Mutating a minibinder against an SH3b domain-containing protein

The target is an SH3b domain-containing protein from Phyllobacteriaceae.

Target sequence: MMNFHINTAAALAVVASTVLAFTGQSHATAFAAWQVAGVPFGDTLNVRKYPSGTSQKQAAYPNGTILQMTGKCTGGLNLLEIAGQPHWKQKQAIRYQWCQVWHDPAQNGGFVSGWVYGKYLTPY

Starting binder sequence: PSEEEIIDFIQDAINIIQQMIDIIKELKGLDPDDEEYKDLVRRLKGLADALKIAIEMFIKELQ

Co-folded model of the target and the binder:
Amino acid sequence: MMNFHINTAAALAVVASTVLAFTGQSHATAFAAWQVAGVPFGDTLNVRKYPSGTSQKQAAYPNGTILQMTGKCTGGLNLLEIAGQPHWKQKQAIRYQWCQVWHDPAQNGGFVSGWVYGKYLTPY
Amino acid sequence: PSEEEIIDFIQDAINIIQQMIDIIKELKGLDPDDEEYKDLVRRLKGLADALKIAIEMFIKELQ
């Protein structure tokens, strides 16, 4: 009786610790979530094939959309490397850069990468 | 890549270069210590890297 209770509590503690370690690790490495913001009222942020304002549009998203960032931006910038800075510094860093996003424009589970202009992104 | 995709890439690259040229023309009239000059340099660096990335992506698709 006593041994079963102790073993159960130990097992739960191990599982909880493992889950926290994995969740923390996942949040730090694969995708940063940023939000579309500051696009003019009634307009959308285009996701483009190349980091260019004339490149083929893959999709468009309104203010408030949460985008999964790959972490890569133009100017040699990596979002993971700046994630510890205040949000206003992160926004300033990407203001003139294109940032790569991971999205499903066909809504079929087939995720692809594309580029958005960083002026219209804010850390989430 | 198709002929249309090649032409679209070249047009995108030309557009980036034209923006870089326009910024360089604006820089010629400014004092390097001005905040406007520094802002334009940051824009120019972003465009240069965008062009590099577009070229690298296109070359990768040829392989």

All structures and binding changes described here are computed predictions for each variant, not measurements.

In round 1, the binder carries I16E and A54Q, and its predicted association with the target is disfavored relative to the starting design, our first template. In the template, binder I16 on helix 1 rests against target S52, and binder A54 on helix 2 against target Y50. The variant cannot be placed reliably. Polar side chains may suit these close contacts poorly, though either mutation could be responsible.

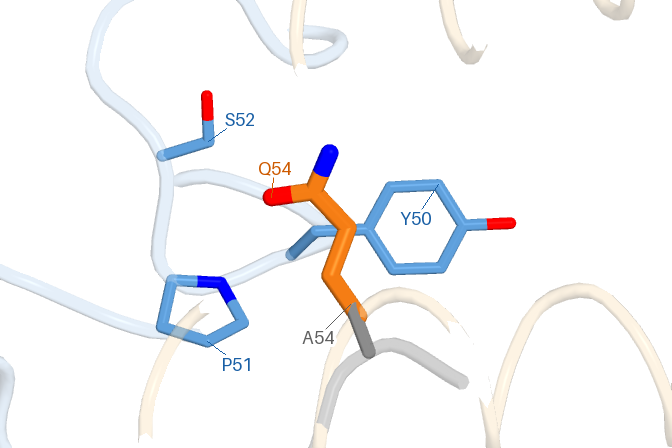
A54Q near target Y50, P51 and S52, with the old side chain gray, the new one orange and target residues blue. Each close-up shows one of several predicted models, with close polar atoms joined by dashes; some don't hold up in repeat predictions, and the text doesn't count them.

In round 2, the binder with G46K and I53A is predicted to underperform the template by a wide margin. On helix 2, G46 grazes target T74 and Q97, while I53 lies against target P51 and W115. No dependable binding arrangement emerges for the variant. Lysine may crowd the first site, and alanine may give up hydrophobic contact at the second.

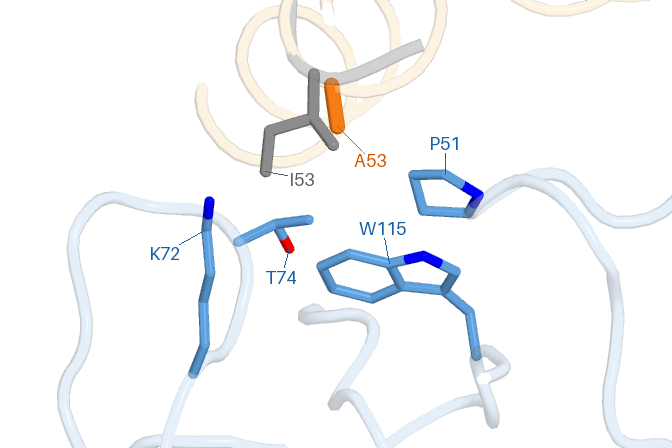
I53A, overlaid on the template's pose, with target P51, K72, T74 and W115.

In round 3, the D39Y variant is expected to bind the target worse. Binder D39, on helix 2, forms a salt bridge with target R95 and leans on target Y96. The variant's placement is uncertain, but a neutral tyrosine cannot replace the charge pairing, which probably explains the loss.

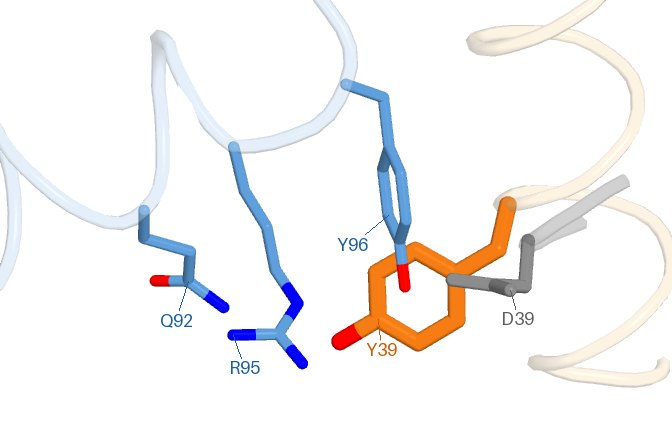
D39Y with target Q92, R95 and Y96.

With R42S and I53W in round 4, the modelled association seems to deteriorate sharply. Serine removes a positive charge on helix 2 near target R95, which should in principle ease repulsion. Tryptophan, however, may be too bulky for the spot isoleucine fills against target P51 and W115. With two mutations and no trustworthy structure, that remains a guess.

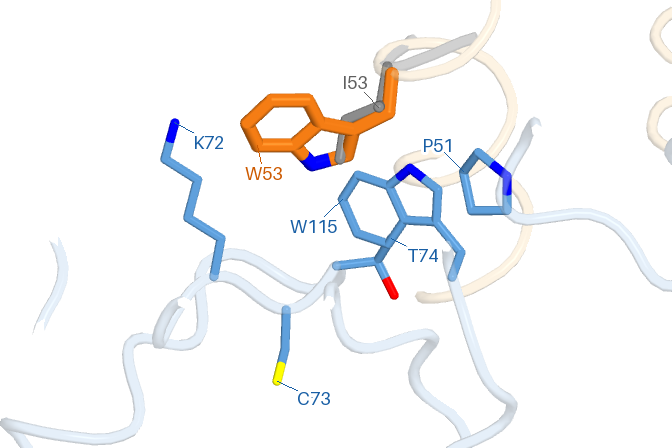
I53W with target P51, K72, T74 and W115.

For the binder carrying Q19N in round 5, the predicted association is favored over the template. Neither glutamine nor the shorter asparagine keeps a consistent contact with the target from this helix 1 position. Binder D12 does gain a hydrogen bond to target S55, so the benefit may be indirect. Q19N joins the template.

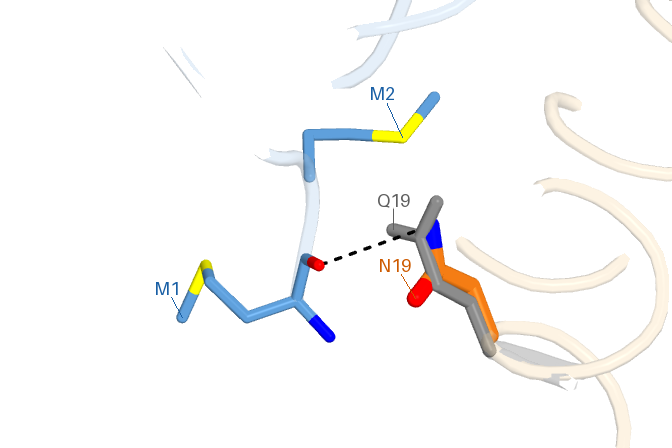
Q19N with target M1 and M2.

In round 6, the binder with F9V and G46W is predicted to fall far short of the template. Binder F9, on helix 1, sits against target Y50, and binder G46 just brushes target T74, G75 and Q97. The variant finds no convincing placement. Valine gives up an aromatic contact and tryptophan adds bulk where there seems to be little room, so either could do harm.

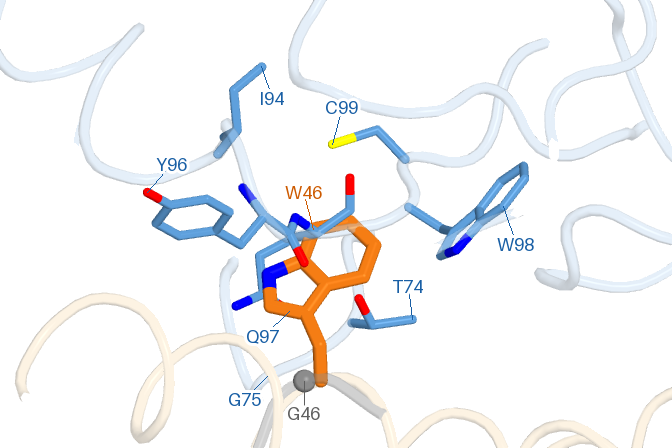
G46W, overlaid on the template's pose, with target residues including T74, G75, Y96 and Q97.

In round 7, the R43K and I59L variant is computed to bind the target better. Both mutations lie on helix 2. Lysine rests on target Y96 as arginine did, and binder position 59 makes no lasting target contact with either side chain. The contacts do not explain the gain or show which mutation supplies it. Both are carried forward.

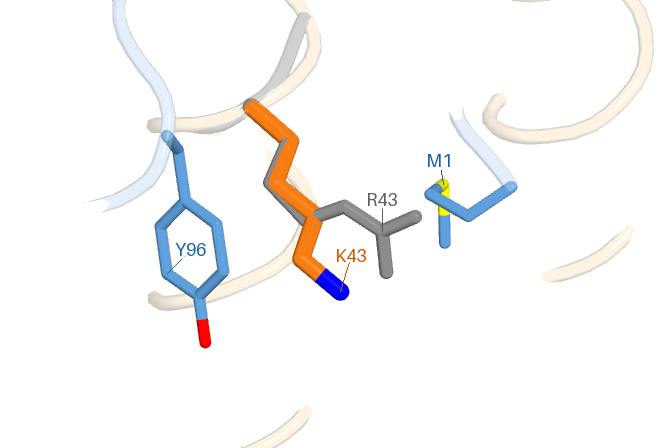
R43K with target M1 and Y96.

With F9Y in round 8, the predicted association seems to deteriorate greatly. Tyrosine adds only a hydroxyl to the binder ring that meets target Y50, yet the complex can no longer be modelled with confidence. The site may lack room for that hydroxyl, or a partner for it to hydrogen-bond with.

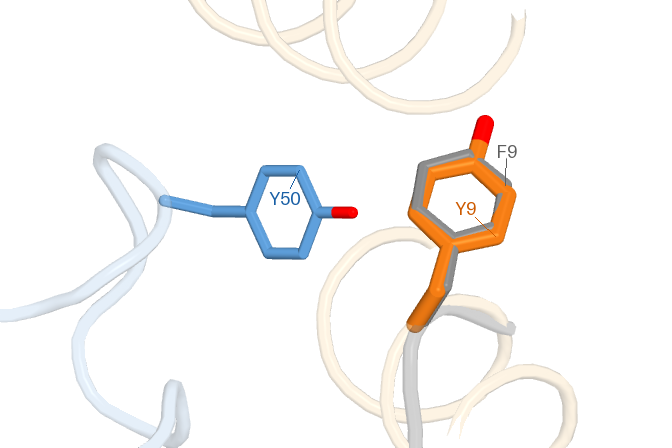
F9Y, overlaid on the template's pose, with target Y50.

For the binder carrying N15D in round 9, the computed association is on par with the template. Asparagine and aspartate have similar shapes, and both lie against target T54 from helix 1, so the added charge appears to be tolerated. The template keeps N15.

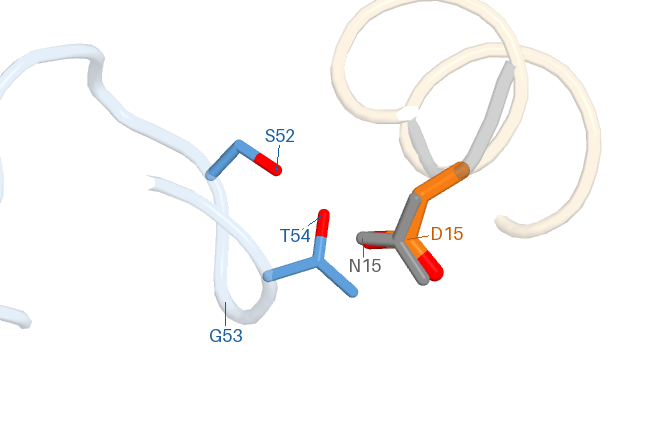
N15D, with the old binder overlaid on the new pose, beside target S52, G53 and T54.

In round 10, the binder with D12N is predicted to underperform the template. Binder D12, on helix 1, hydrogen-bonds to target T54 and S55 and has backbone-mediated bonds with S52 and S55. Asparagine still bonds to target S52, T54 and the S55 backbone, and now touches Y50, but it loses the bond to the S55 side chain. A neutral amide may serve this hydroxyl-rich loop less well than a carboxylate of the same size.

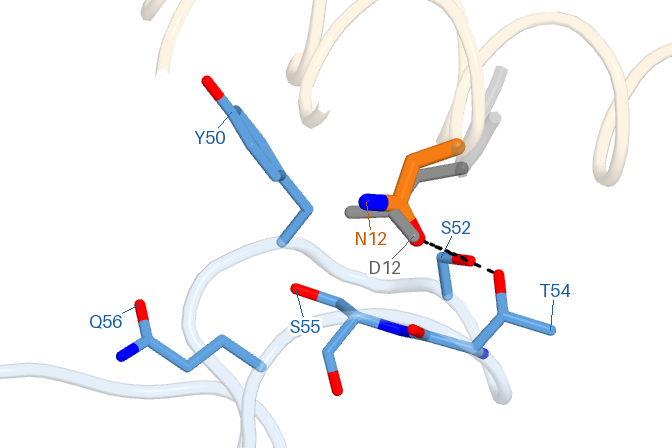
D12N with target Y50, S52, T54, S55 and Q56.

In round 11, the I16N variant is expected to bind the target far worse. Asparagine fails to maintain isoleucine's contact with target S52. Its neighbors are affected too: binder D12 loses a hydrogen bond and packing with target S55 while settling against T54, and binder N15 loses its contact with target T54. Isoleucine probably helps seat helix 1 along this loop, which would also fit round 1.

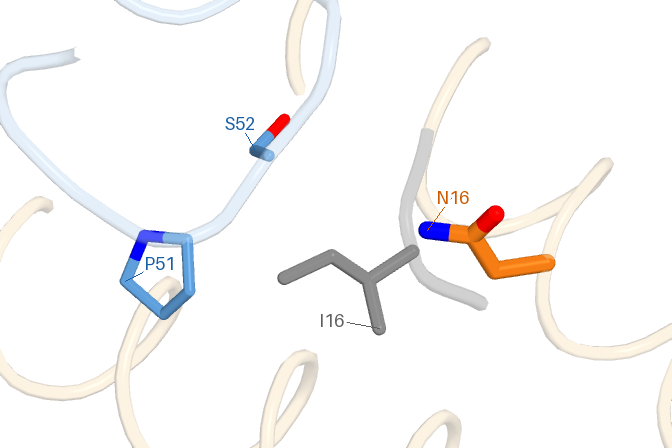
I16N with target P51 and S52.

With I23V and K43F in round 12, the modelled association seems to deteriorate severely. Binder I23, on helix 1, has no stable target contact, whereas binder K43 lies on target Y96. The variant has no reliable placement. A rigid ring may fit there less well than flexible lysine or arginine, but an effect of I23V on the binder's own packing cannot be excluded.

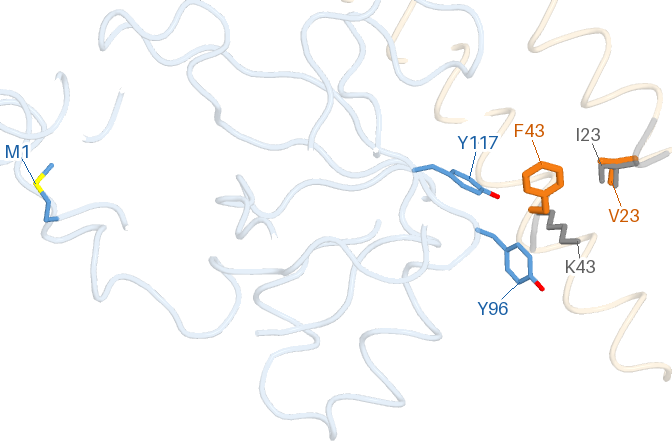
K43F and I23V with target M1, Y96 and Y117.

For the binder carrying G46A in round 13, the predicted association is strongly disfavored relative to the template. Glycine only skims target T74, G75 and Q97, yet one added methyl group leaves the binding arrangement unresolved. Helix 2 probably passes too close to the target here to admit a side chain, consistent with rounds 2 and 6. A position can matter even when it makes little contact.

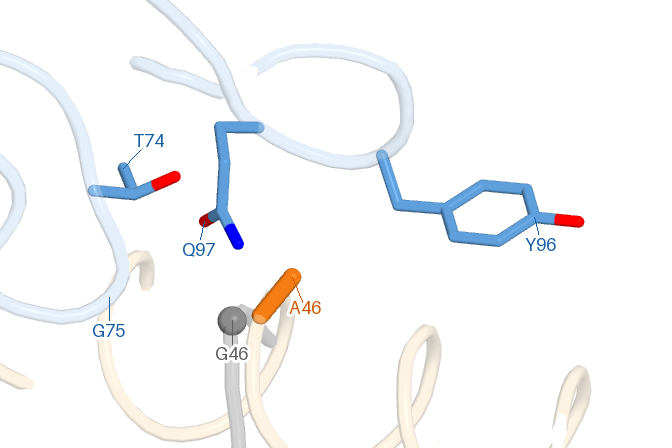
G46A with target T74, G75, Y96 and Q97.

In round 14, the binder with D49L and M57E is computed to underperform the template badly. On helix 2, D49 sits against target T74 and G75 and hydrogen-bonds to the backbone of G75 and G76, while binder M57 contacts target Y50 and W115. The variant's position is unclear. Leucine cannot make those hydrogen bonds, and glutamate brings charge to an aromatic surface, so both may contribute.

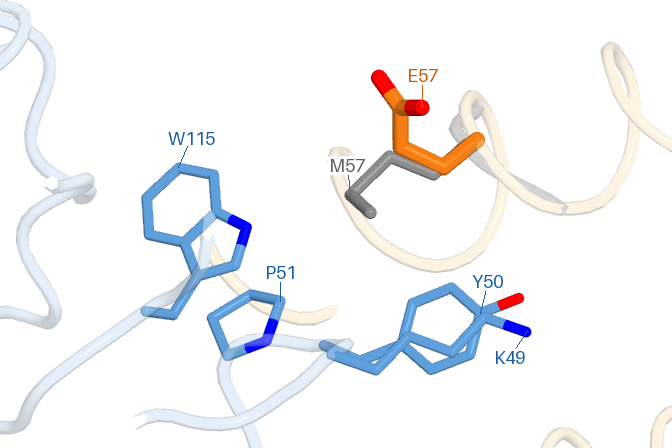
M57E, overlaid on the template's pose, with target K49, Y50, P51 and W115.

In round 15, the D12S variant is predicted to bind the target far better. Serine gives up aspartate's hydrogen bonds to the target loop and simply rests against target Y50. Meanwhile binder D8, one helical turn away, gains contact with target Y50 and S55 and a hydrogen bond to S55. The smaller side chain may let D8 take over the loop, which the larger asparagine of round 10 apparently does not allow. D12S enters the template.

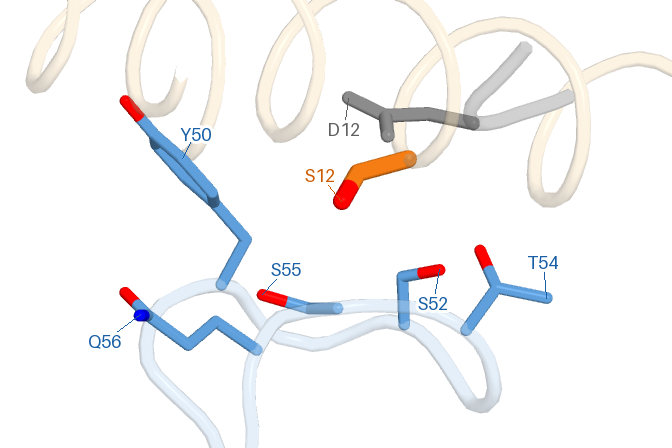
D12S with target Y50, S52, T54, S55 and Q56.

With E5D and R42I in round 16, the predicted association seems to improve. On helix 1, E5 hardly reaches target K49, whereas D5 forms a salt bridge with it. On helix 2, R42 has a backbone hydrogen bond to target Q97, while I42 makes only glancing contact with target Y96 and Q97. This round alone cannot divide the credit, and both mutations are kept.

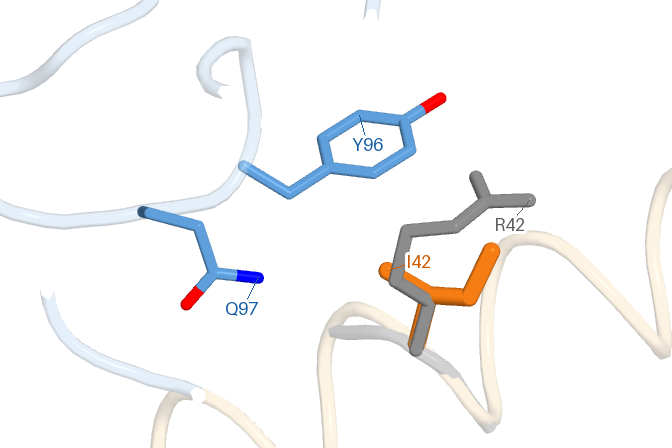
R42I with target Y96 and Q97.

For the binder carrying D5E in round 17, the computed association is on par with the template. This reversal trades the salt bridge with target K49 for a faint contact at no clear cost, which points to R42I as the main source of the previous gain. Removing a positive charge near target R95 is a possible reason, with any such benefit in round 4 perhaps masked by I53W. The template keeps D5.

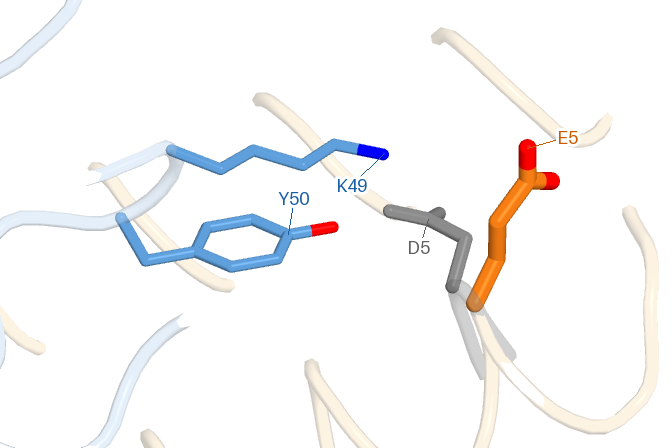
D5E with target K49 and Y50.

In round 18, the binder with D8H and N15L is predicted to underperform the template by a large margin. Binder D8 contacts target Y50, S55 and Q56, hydrogen-bonding to S55 and the Q56 backbone, whereas histidine only touches Q56. Binder N15 bonds to target S52 and the G53 backbone, whereas leucine merely rests on G53 and T54. The salt bridge from binder D5 also disappears, and new loop contacts from binder Q11 and S12 do not compensate. The lost hydrogen bonds are the likely cause, though the two mutations cannot be separated.

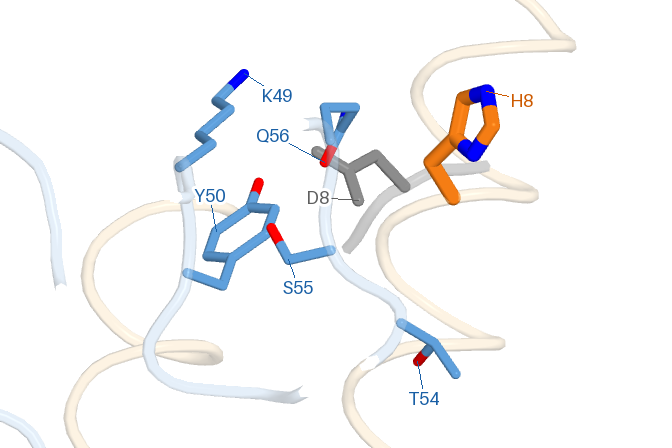
D8H with target K49, Y50, T54, S55 and Q56.

The best design overall is the template from round 16, which carries E5D, D12S, Q19N, R42I, R43K and I59L. It has a confidently modelled interface and is predicted to bind far better than the starting design.

Final binder sequence: PSEEDIIDFIQSAINIIQNMIDIIKELKGLDPDDEEYKDLVIKLKGLADALKIAIEMFLKELQ

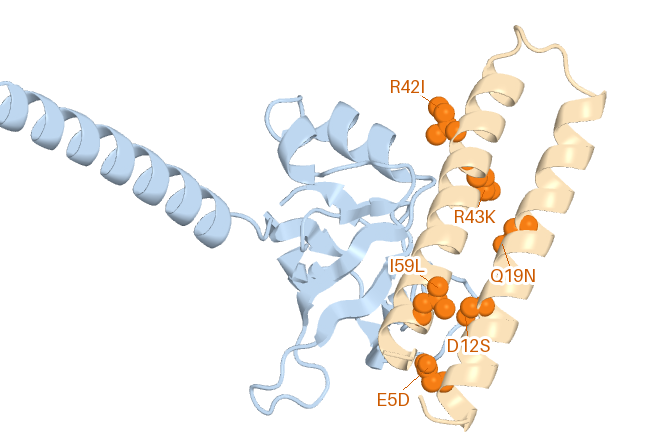
The whole final complex, with the target pale blue, the binder pale orange and side chains that differ from the start as orange spheres.

The predictions favor a binder that surrounds target Y50, P51 and W115 with mostly nonpolar side chains, here F9, A50, I53, A54 and M57. Along the target loop from S52 to Q56, they favor a small serine at binder position 12, a hydrophobic I16, and hydrogen-bonding groups at 8 and 15. On helix 2, they favor an acidic D39 facing target R95, an uncharged isoleucine at 42, a flexible K43 on target Y96, and glycine at 46, with D49 bonding to the backbone of target G75 and G76. Binder D5 and E61 both pair with target K49, although the D5 bridge appears dispensable.

The changes the predictions most clearly disfavor are a side chain at binder position 46, a hydroxyl on the F9 ring, a polar residue at 16, asparagine at 12, and tyrosine in place of the acid at 39. Paired mutations add more tentative warnings against resizing I53, making A54 or M57 polar, putting a ring at 43, and stripping the hydrogen bonds from D8, N15 or D49.